Q: One glutamate on a target helix takes hydrogen bonds from three consecutive binder residues. What are these proteins?

A: The target is a beta-lactamase-inhibitor-like PepSY-like domain-containing protein from a Bacteroidales bacterium, possibly just one domain. The binder is a nanobody, numbered sequentially. All structures and binding outcomes here are computed, not measured.

Q: Take these sequences.

Target: MKKLFSIILLAVCLLVGSQTSDARQLSRQDIPEFVKAFNQQLPQSVGNGMKLQKVELANGGSVFQCVFSLDPSVLGTTSGELISEFSKLSREDRKELFGAEINELRALVPIPVKILISFPDGKSFVVKTDDL

Starting binder: QVQLVESGGGLVQAGGSLRLSCAASRRGVYILAMAWFRQAPGKEREFVAKIGGATGSTTYGDSVKGRFTISRDKGKNTVYLQMDSLKPEDTAVYYCAAFSLWYDDDSGGGGYYWGQGTQVTVSS

Predicted starting complex, target first:
């Protein structure tokens, strides 16, 4: 099971006060408080040198952005090589890699979801998600 | 779950060639890169070659550059190591390795999934 899914579920439970298992989409008004509550659970390790560092509202509040960090040294590689791999991912590869997490977030938040991957050297990469 | 099975090892005379194969099977895990490592008795594990999952970009260790070629089938399920101009110094156990971001078991893999290894012996 992916750790990101467990972190999302915990944050939802904390925000709604563990009211019965009803899952519902947040109103737009509630997103800022959800972001604040979710960030209190972060950062969290979610994989191989990868952490979910924070979530935030971006692009003037119109986008829900997940900010990951990835340490290339865990893989014996560089940020440049990883960015090259990420930029070559097909839609099906991106769906396999991130699709479940994006679908969980979209079930909760009523605005577009974006994934940003940051590296220790200051570089970053935005995963294309609009076609997922 | 990622399972890696190496094959193609054996005994070969110096100057000869071998081709190793690594068949990957996976469920729910995207592989970003595959690699070959080797370990001779009494030595540390040495990087041999890697190939990017999406890019197909290749990188080689200095000791094998120009003699070994890593490749993959178009289905990305099998990775090969073509070893030419073999030397006695190439004698080692060769391991296939795979990397994924969503590594869900941290028991000693160092961020990689590993195969069981295949022995290559190069005689003079």
């Amino acid at each position: 099971m992916k750790k990101l899914f467990s972190i999302i579920l915990l944050a939802v439970c904390l925000l709604v006060g563990s009211q019965t298992s009803d899952a519902r989409q947040l109103s737009r008004q509630d997103i800022p408080e959800f972001v604040k509550a979710f960030n209190q659970q972060l950062p969290q390790s979610v994989g191989n040198g990868m952490k979910l560092q924070k979530v935030e509202l971006a692009n003037g509040g119109s986008v829900f952005q997940c900010v990951f960090s990835l340490d290339p040294s865990v893989l014996g590689t560089t940020s440049g090589e990883l960015i090259s791999e990420f930029s070559k991912l097909s839609r099906e590869d991106r769906k396999e890699l991130f699709g479940a997490e994006i679908n969980e977030l979209r079930a909760l938040v009523p605005i577009p979801v974006k994934i940003l991957i940051s590296f220790p050297d200051g570089k970053s990469f935005v995963v294309k998600t609009d076609d997922l | 779950q990622v399972q890696l099975v190496e094959s193609g090892g054996g005994l070969v005379q110096a100057g000869g060639s071998l081709r190793l194969s690594c068949a990957a099977s996976r469920r729910g895990v995207y592989i970003l890169a595959m690699a070959w490592f080797r370990q001779a008795p009494g030595k540390e594990r040495e990087f041999v070659a890697k190939i990017g999952g999406a890019t197909g970009s290749t990188t080689y260790g200095d000791s094998v550059k120009g003699r070994f070629t890593i490749s993959r089938d178009k289905g990305k399920n099998t990775v090969y190591l073509q070893m030419d101009s073999l030397k006695p110094e190439d004698t080692a156990v060769y391991y296939c390795a795979a990397f994924s971001l969503w590594y869900d078991d941290d028991s000693g893999g160092g961020g990689y999934y590993w195969g069981q290894g295949t022995q290559v012996t190069v005689s003079s």

Real talk, is mutating the binder's G to T at position 28, G to F at 52 and S to A at 57 bad news for binding?

A: No, good news: predicted binding rises sharply, making this the incumbent, the design to beat and build on. In CDR2, G52 only grazes that glutamate, the target's E85, whereas F52 lies against L75, T77, E81, L82 and E85. The ring plausibly fills empty space. T28 and A57 make no lasting contact, though no mutation is tested alone.

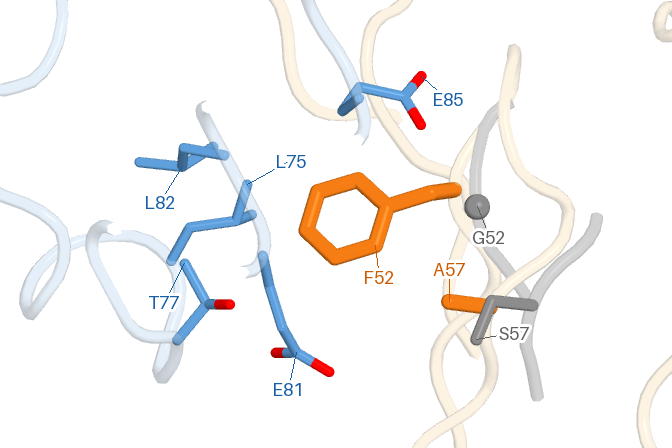
G to F at 52 and S to A at 57 near target L75, E81 and E85, with old side chains gray, new ones orange and target residues blue. Here and below, any dashes link polar atoms that lie close in one sampled model; the description keeps to bonds found in a majority of the models.

Q: Does G to S at 53, F to L at 99 and L to M at 101 improve binding?

A: No, a predicted regression. S53 keeps its backbone bond to E85. In CDR3, L99 retains the target's L75 but loses N48 and V74, while M101 trades L70 for F98. Flexible methionine may fit this hydrophobic patch less snugly.

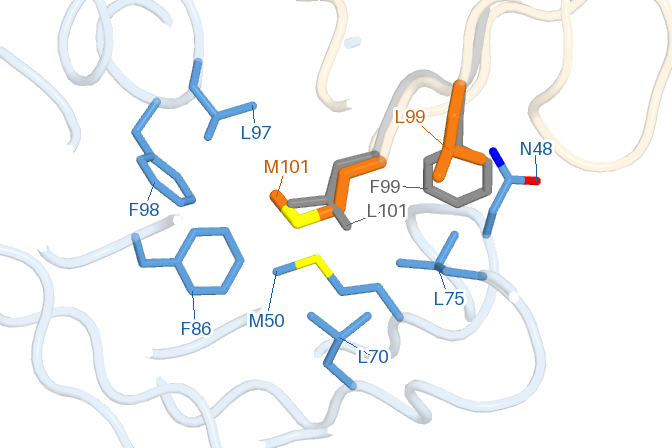
L to M at 101 and F to L at 99, with target L70, L75 and F98.

Q: Tighter or looser after G to R at 53, T to H at 59 and D to S at 106?

A: Tighter, as modelled, and all three carry forward. R53 keeps the backbone bond and adds a salt bridge to the target's D93. H59 hydrogen-bonds and packs with E81, which threonine only brushes. Both seem suited to this acidic face. Position 106 stays out of contact.

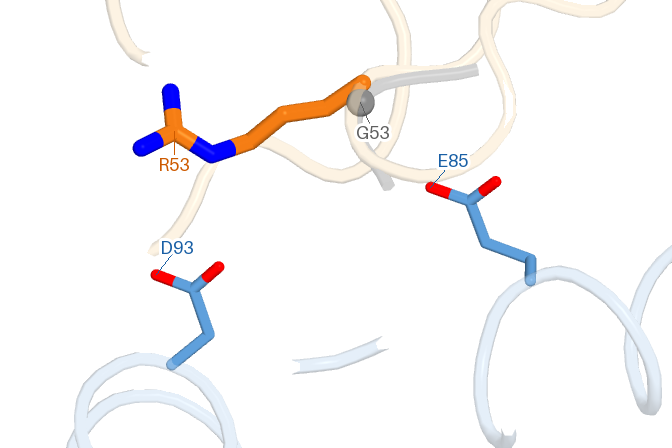
G to R at 53, with target E85 and D93.

Q: Is Y to N at 30, R to G at 53 and A to Y at 54 worth pursuing?

A: No, it is predicted to bind far worse. In CDR1, Y30 covers the target's L89, D93, E96 and L97, while N30 reaches only L97. G53 gives up both its bond and the salt bridge. Y54 shifts from K88 toward L89 and D93, apparently without compensating.

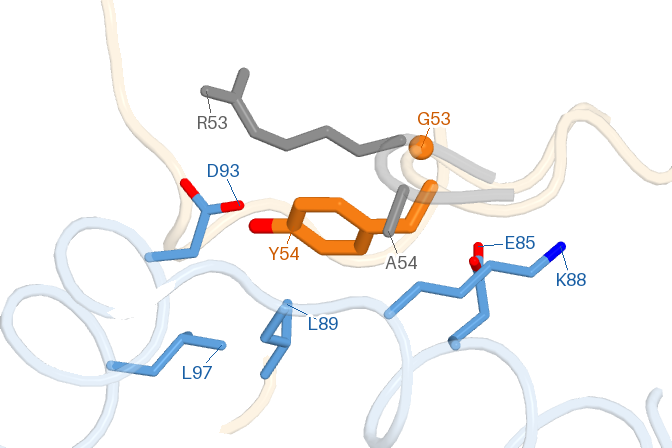
A to Y at 54 and R to G at 53, with target E85, L89 and D93.

Q: Is L to F at 32, T to I at 55 and D to E at 104 bad news?

A: Yes, computed binding suffers badly. I55 still rests on the target's S84, E85 and K88, but lacks threonine's hydroxyl for bonding to E85. F32 adds L75, L82 and F86 to its E85 contact, and E104 reaches M1. The lost bond or crowding by the ring may outweigh those additions.

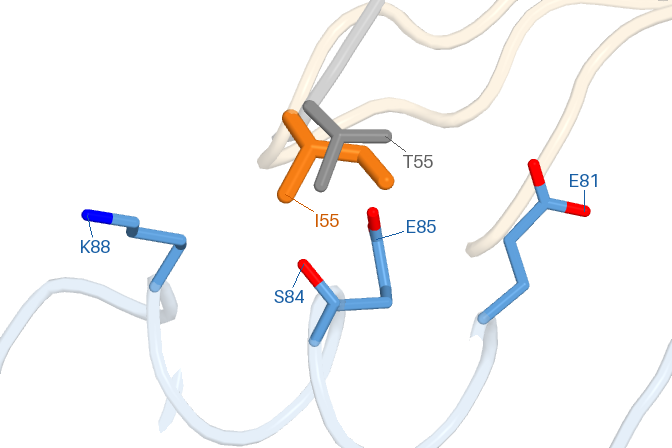
T to I at 55, with target S84, E85 and K88.

Q: Is F to G at 52, R to G at 53 and H to T at 59 an improvement?

A: No, a large predicted regression, with no reliable binding arrangement. These reversions remove the ring against the target's helices and the side chains bonding to D93 and E81, which suggests that they matter collectively.

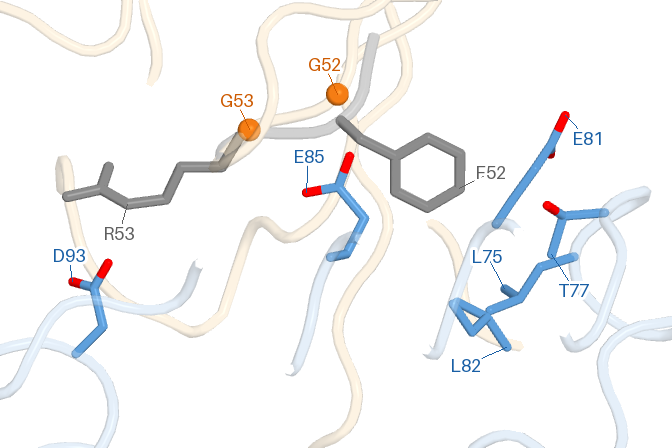
F to G at 52 and R to G at 53, with target E81, E85 and D93.

Q: Tighter or looser after R to K at 27, T to K at 55 and W to I at 102?

A: Much looser, by prediction. W102 nestles among the target's V46, M50, F68, F98 and E101 and hydrogen-bonds to the L97 backbone. Isoleucine, smaller and without a side-chain donor, meets only L4. K27 loses the salt bridge to E96, and K55 bonds to S84 while keeping only its backbone bond to E85. The vacated pocket looks costliest.

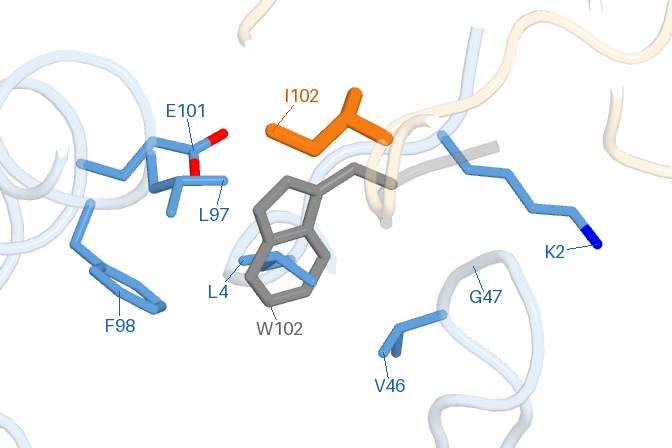
W to I at 102, with target L4, V46, L97 and F98.

Q: Is F to A at 52, L to F at 101 and G to A at 111 worth pursuing?

A: No, modelled binding is far worse, and the binder's placement is uncertain. In the incumbent, L101 sits against the target's M50, L70, F86 and L97, and the backbones of L101 and G111 bond to N48. Extra bulk may disturb that fit, while alanine removes the ring at 52.

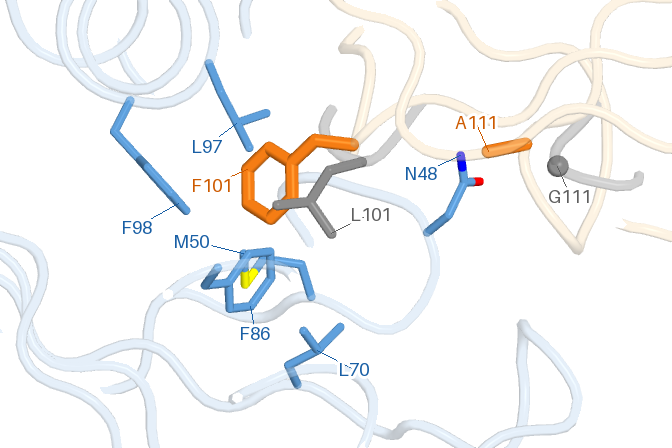
L to F at 101 and G to A at 111, overlaid on the incumbent's pose, with target N48, M50 and F86.

Q: Is V to F at 29, F to Y at 52 and W to R at 102 bad news?

A: Yes, predicted binding falls steeply. R102 keeps the bond to the target's L97 and forms a salt bridge with E101, but abandons V46, M50, F68 and F98. Y52 hydrogen-bonds to T77 and E81 but loses L75. Position 29 skims E96 either way. Polar bonds seem a poor substitute for hydrophobic burial here.

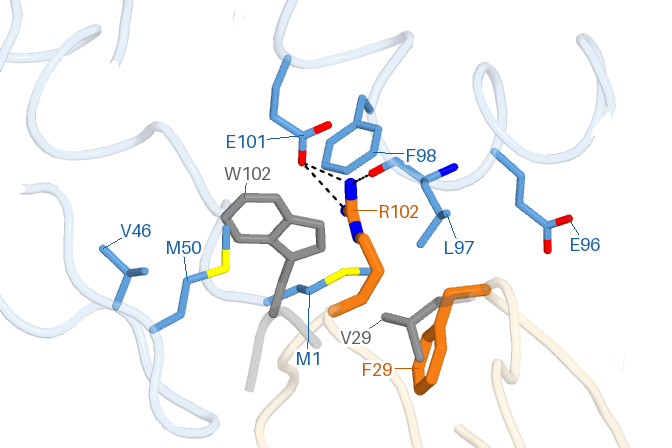
W to R at 102 and V to F at 29, with target M50, E96, F98 and E101.

Q: Does R to Q at 27, A to V at 54 and Y to S at 103 improve binding?

A: No, computed binding is neither better nor worse, so the incumbent stays. Q27 drops the salt bridge to the target's E96, suggesting that it is dispensable. V54 keeps alanine's contacts, and S103 exchanges packing on N48 for a backbone bond with V46.

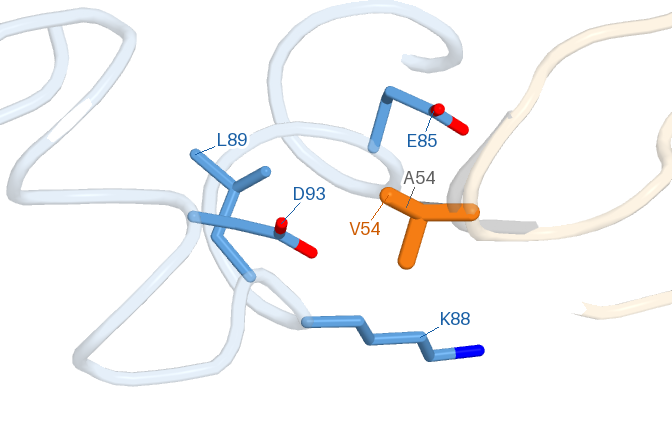
A to V at 54, with target E85 and K88.

Q: Tighter or looser after F to G at 52, H to T at 59 and W to S at 102?

A: Far looser in the prediction, with no dependable pose. Serine is presumably too small for tryptophan's pocket, but the side chains gripping the target's E81 go too, so the blame cannot be divided.

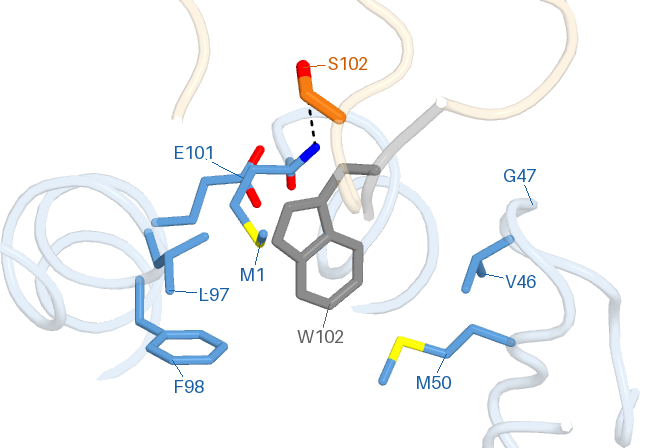
W to S at 102, with target V46, M50 and F98.

Q: Is F to E at 99, S to L at 107 and Y to N at 112 worth pursuing?

A: Yes, it is predicted to bind better and becomes the incumbent. F99's packing on the target's N48, V74 and L75 dwindles to a graze of L75. Position 112 moves its faint contact from L75 to N48, and 107 stays clear. Elsewhere, the binder's A57, H59 and Y103 gain contacts while F52 loses some. These shifts do not clearly explain the gain.

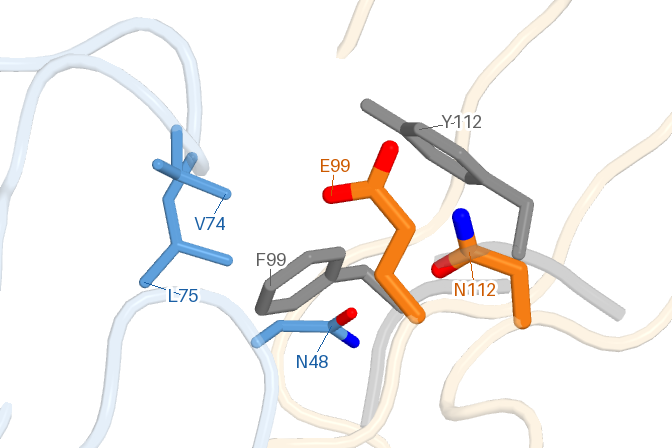
F to E at 99 and Y to N at 112, with target N48, V74 and L75.

Q: Is L to V at 32, S to P at 100 and D to E at 104 bad news?

A: Yes, expected binding drops heavily. V32 touches the target's L75 instead of E85, P100 keeps the backbone bond to N48, and E104 remains peripheral. The neighboring L101 and W102 lose F98 and E101 respectively, so rigid proline may distort CDR3.

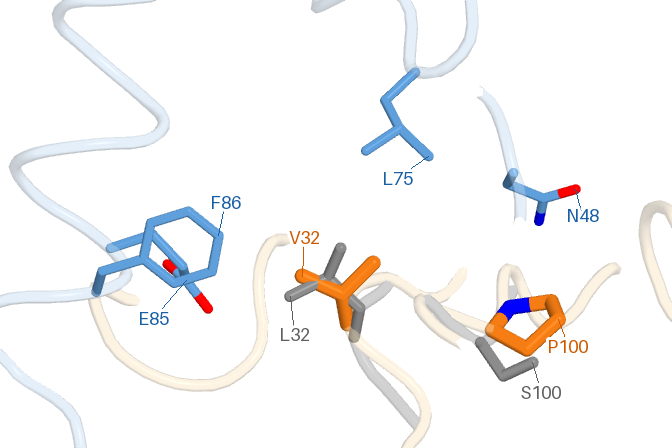
L to V at 32 and S to P at 100, with target N48, L75 and E85.

Q: Is F to N at 52, A to Y at 54 and G to Q at 111 an improvement?

A: No, a large computed regression, without a trustworthy pose. Asparagine lacks the ring that covers the target's T77 and E85. The other mutations put bulk where small residues make backbone bonds to E85 and N48, possibly crowding both.

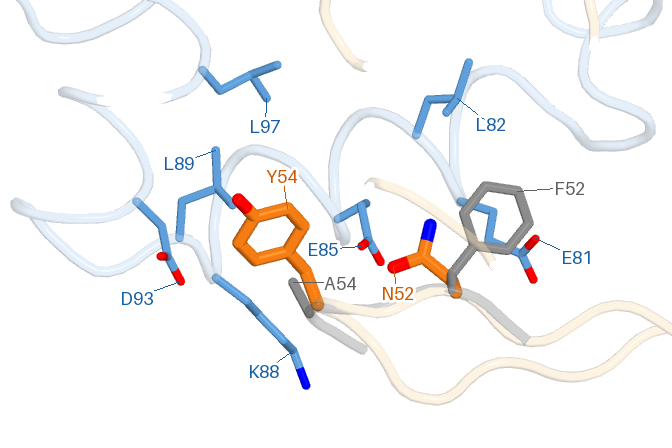
A to Y at 54 and F to N at 52, overlaid on the incumbent's pose, with target E81, E85 and K88.

Q: Tighter or looser after F to G at 52, W to S at 102 and N to Y at 112?

A: Much looser, as predicted, and no convincing complex emerges. Tyrosine at 112 is compatible with earlier incumbents, so losing both interface rings is the likelier cause.

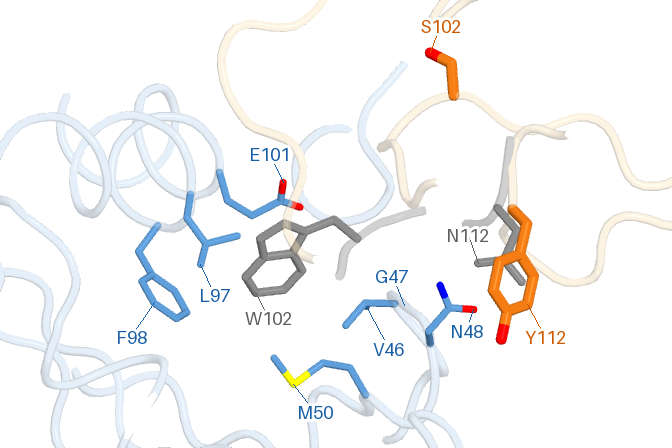
W to S at 102 and N to Y at 112, overlaid on the incumbent's pose, with target N48, M50 and F98.

Q: Is V to I at 29, L to H at 32 and R to Y at 53 worth pursuing?

A: No, it is predicted to bind far worse, with its placement unresolved. V29 hardly meets the target, but L32 packs on E85 and R53's backbone bonds to it. Rings at those two positions may disrupt that fit.

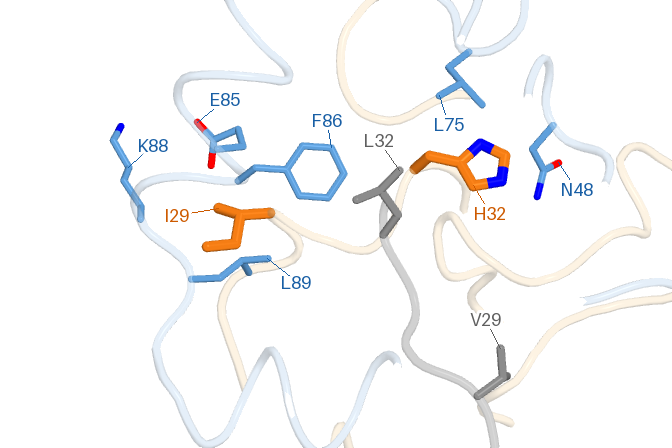
L to H at 32 and V to I at 29, with target L75, E85 and F86.

Q: Which design comes out best?

A: The incumbent carrying T28, F52, R53, A57, H59, E99, S106, L107 and N112, with a confidently modelled interface and predicted binding far better than the start.

Final binder: QVQLVESGGGLVQAGGSLRLSCAASRRTVYILAMAWFRQAPGKEREFVAKIFRATGATHYGDSVKGRFTISRDKGKNTVYLQMDSLKPEDTAVYYCAAESLWYDDSLGGGGNYWGQGTQVTVSS

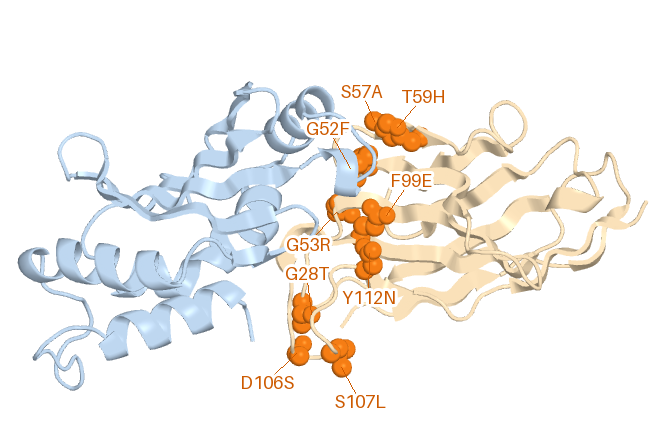
The final complex, target pale blue and binder pale orange, with side chains that differ from the start as orange spheres.

Q: What does this target want from a binder?

A: The predictions favor two anchors. In CDR3, leucine at 101 and tryptophan at 102 fill the hydrophobic patch around the target's M50 and F98, while the backbones of 100, 101 and 111 hold N48. In CDR2, phenylalanine at 52 lies on E85, which bonds to the backbones of 53 to 55 and to threonine's hydroxyl at 55. Histidine at 59 engages E81. Arginine at 53 is favored too, although its D93 salt bridge is absent from the final model. In CDR1, tyrosine at 30 and leucine at 32 add packing.

The predictions disfavor replacing L32, F52, T55, L101 or W102, and adding bulk such as tyrosine at 54. Because mutations always come in groups, these preferences remain inferences. Above all, they argue against trading hydrophobic fit for extra polar contacts.